Researcher: The target is a DUF2249 domain-containing protein from Oxalobacteraceae, possibly just one domain of it. The site spans helical surfaces and nearby loops and strands, mixing charged and hydrophobic side chains. The binder is an antibody Fv.

Target sequence: MRTSTPADDPLQWPATLLDVGGLEAPEPMVRILEALDTLPERGSLRVLIDREPHPLYRVLERYEFRHRTCPTGDGRYELLIWQVPLSSAA

Starting Fv: VH: EVQLQQSGPELVKPGASVKMSCKASGYLFTWFRMHWVKQKPGQGLEWIGYIDPRKDTTKYNEKFKGKATLTSDKSSSTAYMELSSLASEDSAVYYCARIRLSGALDYWGQGTLVTVSA VL: NIMMTQSPSSLAVSAGEKVTMSCKSSQSLYDAGDKINYLAWYQQKPGQSPKLLIYWASTRDSGVPDRFTGSGSGTDFTLTISSVQAEDLAVYYCHQSLSPHTFGGGTKLEIK

Modeller: All structures and binding outcomes here are computed, and nothing is measured. Numbering runs sequentially along each chain. Antibody residues are marked HC (heavy chain) or LC (light chain), and unmarked residues are the target's. The parent is the best design so far.

Researcher: The first step is HC p.Arg54Ile, in CDR-H2. The arginine hydrogen-bonds to the Val84 backbone and rests against Leu86. What happens?

Modeller: Predicted binding is reduced, and the variant has no reliable placement. Isoleucine's side chain cannot donate that hydrogen bond, which may explain the loss.

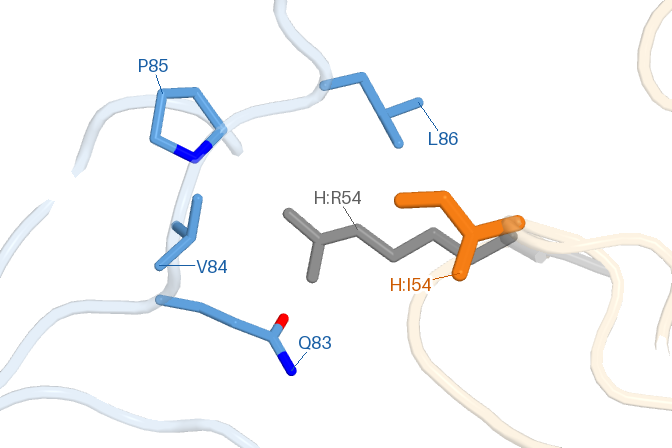
HC p.Arg54Ile, overlaid on the parent's pose near Val84 and Leu86, with the old side chain gray, the new one orange and target residues blue. Dashes in these pictures mark polar contacts in a single prediction; only those that persist from model to model count as bonds in the text.

Researcher: What about HC p.Phe32Leu/LC p.Asp34Glu? In CDR-H1, the phenylalanine lies against Asp37. In CDR-L1, the aspartate contacts Arg58 and Val59 and forms a salt bridge with Arg62.

Modeller: Together they are predicted to be neutral, so the parent stays. The glutamate keeps the same partners, while the leucine only grazes Asp37. HC Trp31 gains contact with Asp37 and a bond to the Leu36 backbone, perhaps compensating.

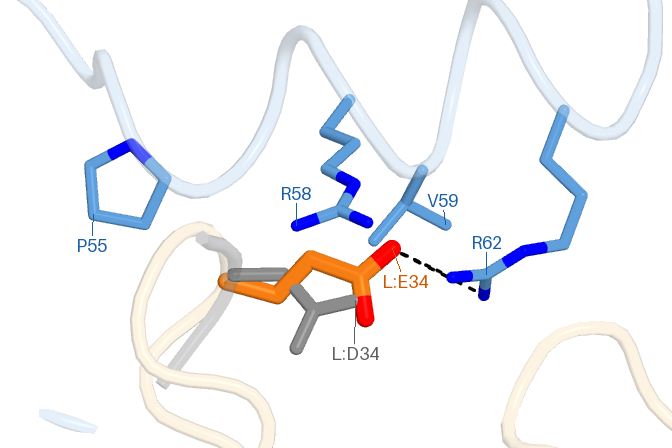
LC p.Asp34Glu with Arg58, Val59 and Arg62.

Researcher: HC p.Gly103Arg replaces a CDR-H3 glycine that just brushes Tyr63. How does it fare?

Modeller: It is expected to help and is carried forward. The arginine sits near the like-charged Arg62, so its own contacts don't explain the gain. The benefit may be indirect: HC Trp31 now hydrogen-bonds to the Leu39 backbone, and LC Asp34 pairs with Arg58.

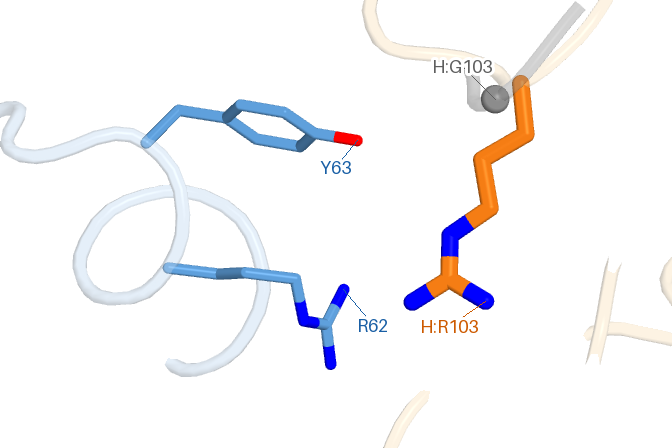
HC p.Gly103Arg with Arg62 and Tyr63.

Researcher: And HC p.Arg100His, where the CDR-H3 arginine leans on Asp37?

Modeller: Predicted binding is sharply reduced, with no dependable bound arrangement. Histidine is shorter and mostly uncharged, probably a poorer partner for this acidic stretch of helix.

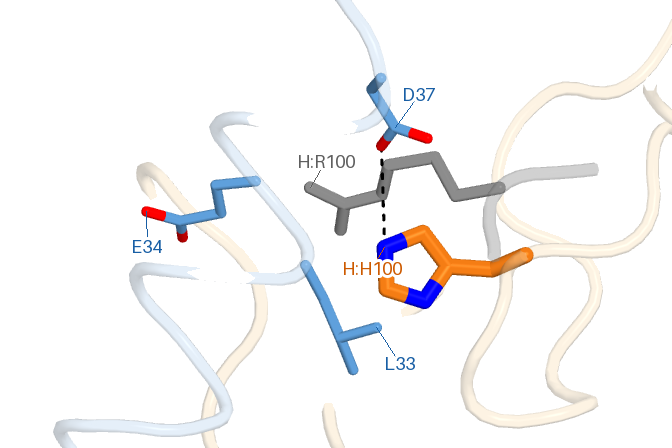
HC p.Arg100His with Leu33, Glu34 and Asp37.

Researcher: LC p.Gly33Arg changes a CDR-L1 glycine that skims Pro55 and Arg58. What is the effect?

Modeller: The edit is predicted to be strongly deleterious, and the antibody's position becomes uncertain. A positive charge facing Arg58 plausibly causes repulsion.

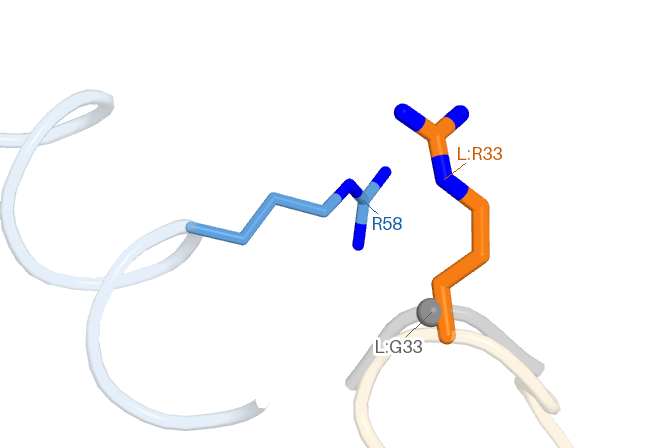
LC p.Gly33Arg with Arg58.

Researcher: Take HC p.Trp31Val/p.Ser102Gly. The CDR-H1 tryptophan bonds to the Leu39 backbone and lies against Gln83, while the CDR-H3 serine hardly reaches Leu33.

Modeller: The pair is expected to hurt. Valine only grazes Leu36, Leu39 and Gln83, and HC Leu101 loses its hold on Asp37. The glycine backbone bonds to Tyr63, and HC Arg100 and HC Arg103 gain polar contacts, apparently not enough. Losing the tryptophan's reach and hydrogen bond may matter, but the edits aren't separated.

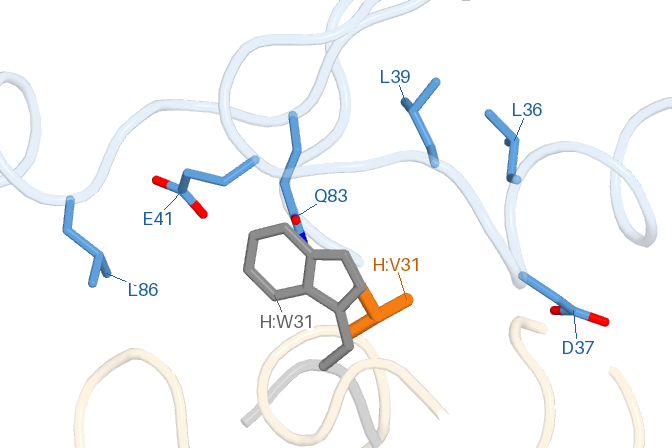
HC p.Trp31Val with Leu36, Leu39 and Gln83.

Researcher: What does HC p.Trp31Arg do, replacing that same tryptophan at Leu39 and Gln83?

Modeller: Predicted binding is greatly improved, making this the parent. The arginine hydrogen-bonds to Gln83 and the backbones of Leu36 and Leu39, and lies along Leu39, Phe65 and Gln83. Backbone carbonyls at a helix end suit a long, positive hydrogen-bond donor. That likely outweighs the lost HC Lys55 salt bridge to Glu64 and looser contact with Asp37.

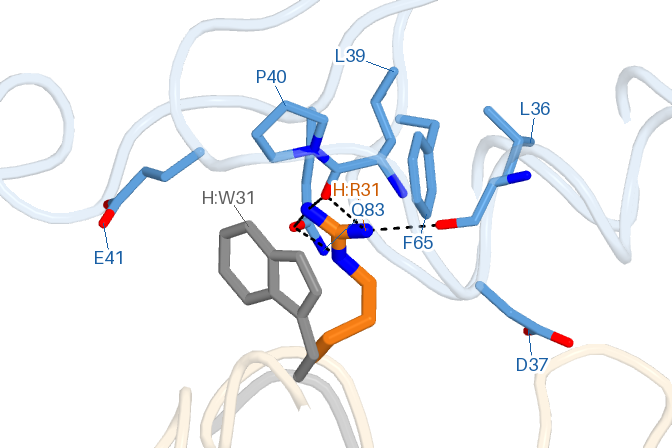
HC p.Trp31Arg with Leu36, Leu39, Phe65 and Gln83.

Researcher: Next is HC p.Arg54Pro. Here the arginine pairs with Glu64, bonds to the Val84 backbone and touches Gln83 and Leu86.

Modeller: This one is predicted to be deleterious. Proline keeps only Leu86, and HC Thr30 loses its contact there, although HC Lys55 regains the Glu64 salt bridge. As with isoleucine, hydrophobic contact seems a poor substitute for arginine's polar tip.

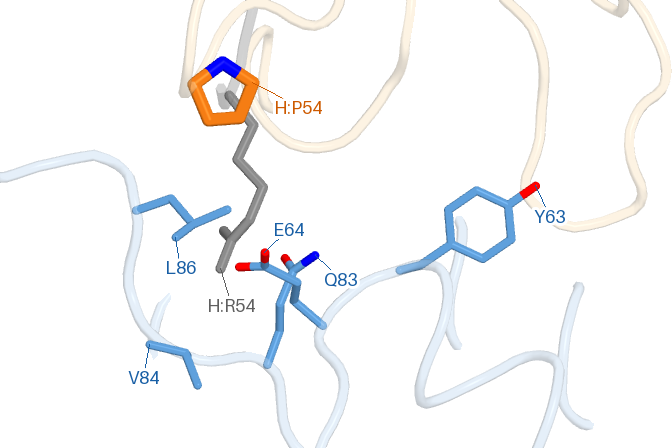
HC p.Arg54Pro with Glu64, Val84 and Leu86.

Researcher: How does HC p.Arg100His behave in this parent, where the arginine forms salt bridges with Glu34 and Asp37?

Modeller: Predicted binding is reduced. Histidine touches Leu33 and hydrogen-bonds to Asp37, but lacks those salt bridges, and HC Leu101 loses its backbone bond to Asp37. HC Arg98 pairs with Asp37 instead. Both histidine results suggest that position 100 needs reach and positive charge.

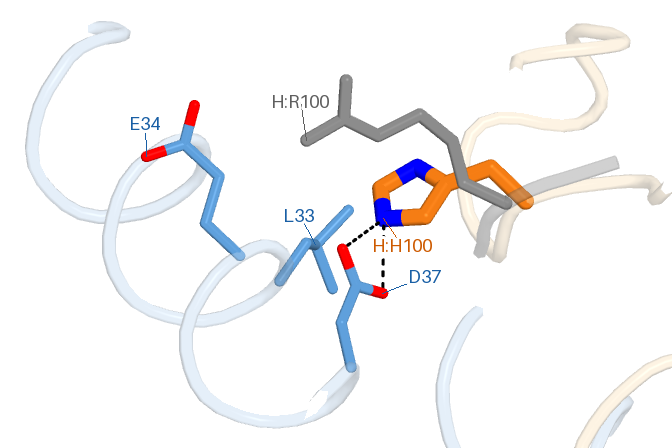
HC p.Arg100His with Leu33, Glu34 and Asp37.

Researcher: And HC p.Phe32Leu/LC p.Asp34Glu on this parent? The phenylalanine rests on Asp37, and the aspartate pairs with Arg58 and Arg62.

Modeller: Now the combination is predicted to be beneficial, and both edits are kept. The longer glutamate holds those salt bridges and also reaches Val59. Leucine scarcely meets Asp37, perhaps leaving room for HC Arg31 and HC Arg100, which now settle against it. HC Arg33 also gains Tyr63. Neither edit can be credited alone, and the earlier neutral result suggests that the background matters.

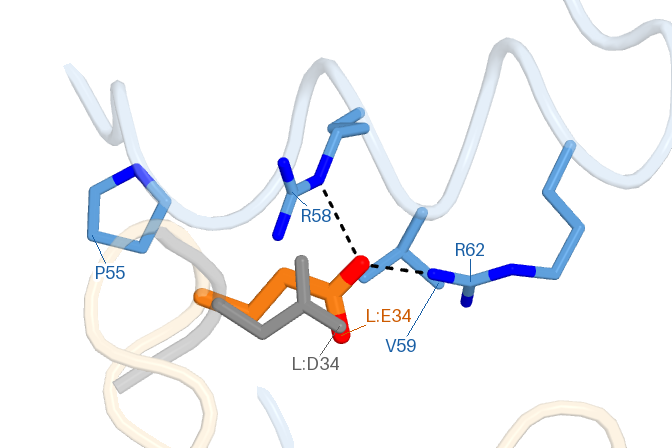
LC p.Asp34Glu with Arg58, Val59 and Arg62.

Researcher: In CDR-L2, LC p.Trp56Val replaces a ring covering Pro26, Met29, Val30 and Leu33. What follows?

Modeller: Predicted binding is essentially unchanged, so the parent stands. Valine only brushes Val30, and some HC contacts with Tyr63 and Asp37 go. Neighbours may compensate: LC Ile36 meets Met29, while LC Tyr55 touches Val30 and bonds to Glu34.

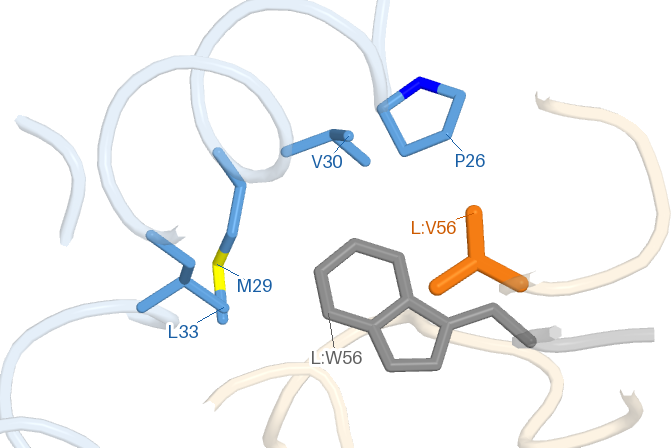
LC p.Trp56Val with Pro26, Met29, Val30 and Leu33.

Researcher: What of LC p.Thr59Pro, also in CDR-L2, where threonine lightly touches Pro26 and Val30?

Modeller: It is predicted to be neutral and is not kept. Proline and LC Tyr55 both settle against Val30, but this extra hydrophobic contact seems to add little.

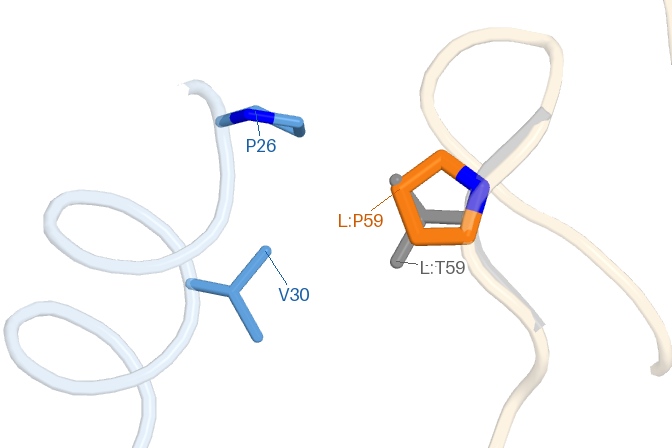
LC p.Thr59Pro with Pro26 and Val30.

Researcher: Consider LC p.Gly33Tyr, at the glycine that skims Pro55 and Arg58.

Modeller: Predicted binding stays about level, and the glycine remains. Tyrosine lies against Arg58. Since a large ring fits, arginine's penalty here probably comes from charge more than size.

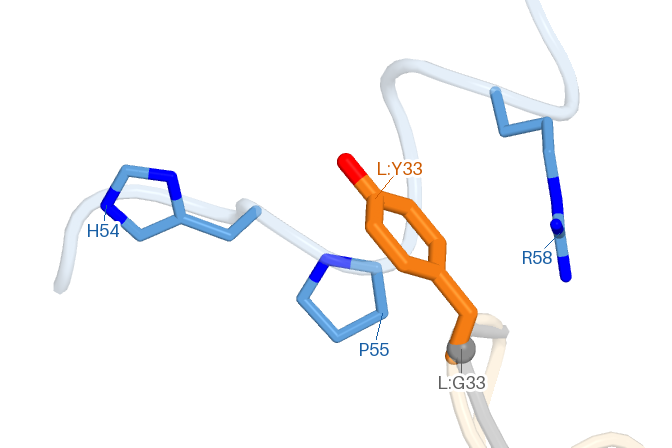
LC p.Gly33Tyr with Pro55 and Arg58.

Researcher: LC p.Asp31Leu/p.Lys35Val alters CDR-L1, where the aspartate pairs with Arg58 and the lysine rests on Pro55. What is the result?

Modeller: The pair is expected to make little difference and is set aside. Leucine finds no lasting partner, valine keeps Pro55, and LC Glu34 touches Arg58 without the salt bridge. Charge pairing with Arg58 may be dispensable, or removing the nearby lysine may offset its loss.

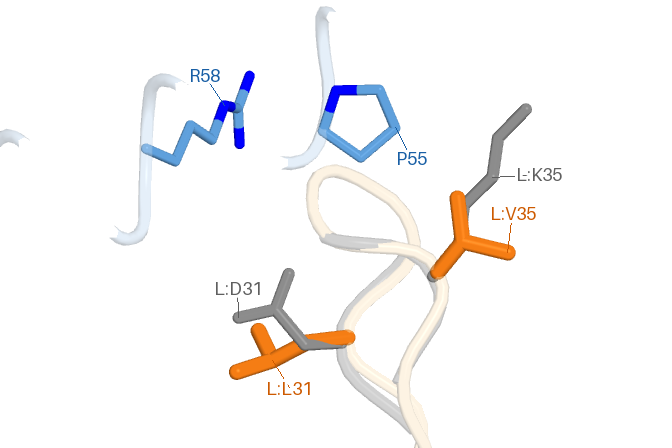
LC p.Asp31Leu/p.Lys35Val with Pro55 and Arg58.

Researcher: And LC p.Ile36Trp, where the CDR-L1 isoleucine just reaches Met29?

Modeller: The predicted effect is neutral, leaving the parent in place. Tryptophan spans Met29 and Val59, but HC Arg33 loses contact with Tyr63, HC Leu101 loses its bond there, and LC Asp61 sits near the like-charged Glu34. These changes may cancel.

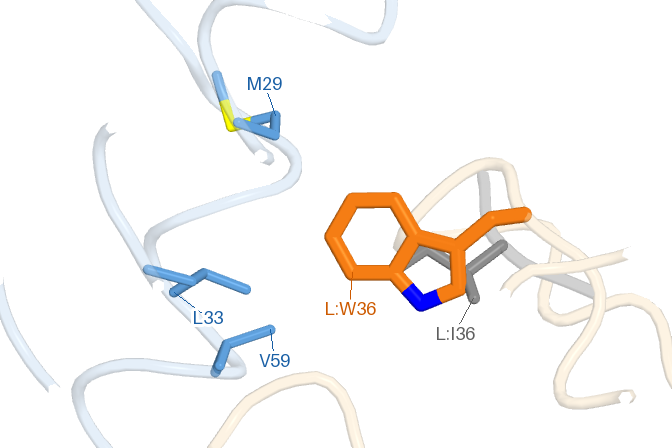
LC p.Ile36Trp with Met29 and Val59.

Researcher: What about HC p.Arg33Ala, at a CDR-H1 arginine lying against Tyr63?

Modeller: Predicted binding is about the same, and the arginine stays. Alanine makes no persistent contact, so that touch on Tyr63 probably contributes little.

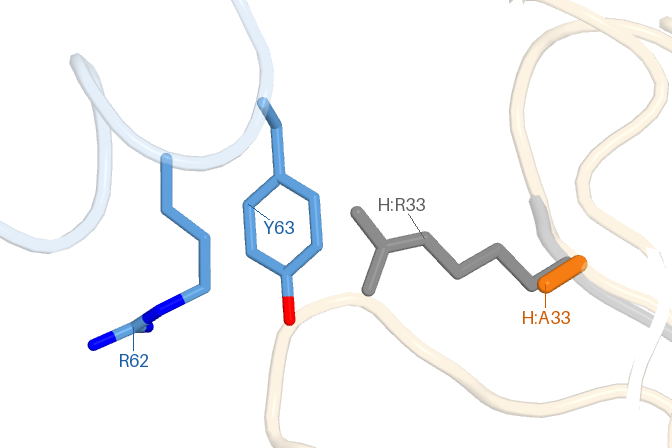
HC p.Arg33Ala with Arg62 and Tyr63.

Researcher: HC p.Leu101Asp changes a CDR-H3 leucine nestled among Leu36, Asp37, Tyr63 and Phe65, with backbone hydrogen bonds to Asp37 and Tyr63. How does it fare?

Modeller: It is expected to hurt badly, and no trustworthy bound structure emerges. Aspartate would bury a negative charge among hydrophobic side chains and beside Asp37, likely unfavorable for both reasons.

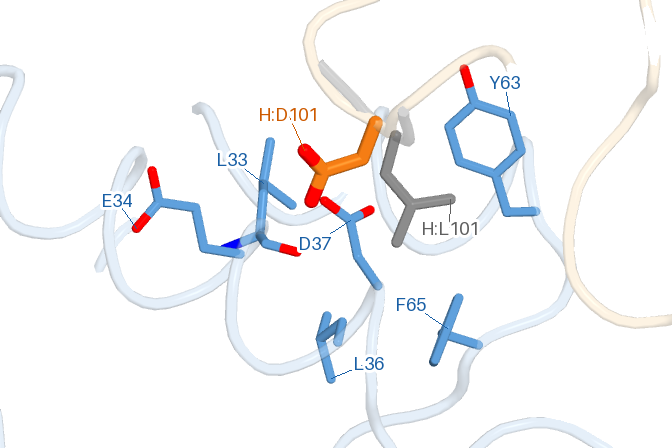
HC p.Leu101Asp, overlaid on the parent's pose with Leu36, Asp37, Tyr63 and Phe65.

Researcher: Which design is best overall?

Modeller: The one carrying HC p.Trp31Arg/p.Phe32Leu/p.Gly103Arg and LC p.Asp34Glu. Its predicted binding is greatly improved over the start, and its interface is modelled with confidence.

Final Fv: VH: EVQLQQSGPELVKPGASVKMSCKASGYLFTRLRMHWVKQKPGQGLEWIGYIDPRKDTTKYNEKFKGKATLTSDKSSSTAYMELSSLASEDSAVYYCARIRLSRALDYWGQGTLVTVSA VL: NIMMTQSPSSLAVSAGEKVTMSCKSSQSLYDAGEKINYLAWYQQKPGQSPKLLIYWASTRDSGVPDRFTGSGSGTDFTLTISSVQAEDLAVYYCHQSLSPHTFGGGTKLEIK

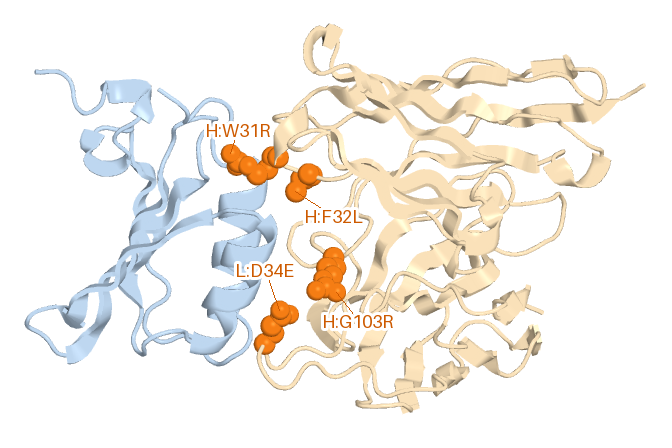
The whole final complex, target pale blue and binder pale orange, with side chains that differ from the start as orange spheres.

Researcher: What does this target want from a binder?

Modeller: The predictions favor a hydrophobic side chain at HC 101, among Leu36, Tyr63 and Phe65, supported by long, positive hydrogen-bond donors. These are HC Arg31 at the Leu36 and Leu39 backbones and Gln83, HC Arg54 at Glu64 and Val84, and HC Arg100 at Glu34 and Asp37. They also favor HC Arg103, for unclear reasons, and LC Glu34 facing Arg58 and Arg62, in combination with HC Leu32.

HC 33 and LC 36, 56 and 59 tolerate the substitutions tried, and extra hydrophobic contact around Met29 and Val30 brings no predicted gain. The things to avoid are a negative charge at HC 101, a positive one at LC 33, and shorter, uncharged replacements for the arginines at HC 54 and HC 100.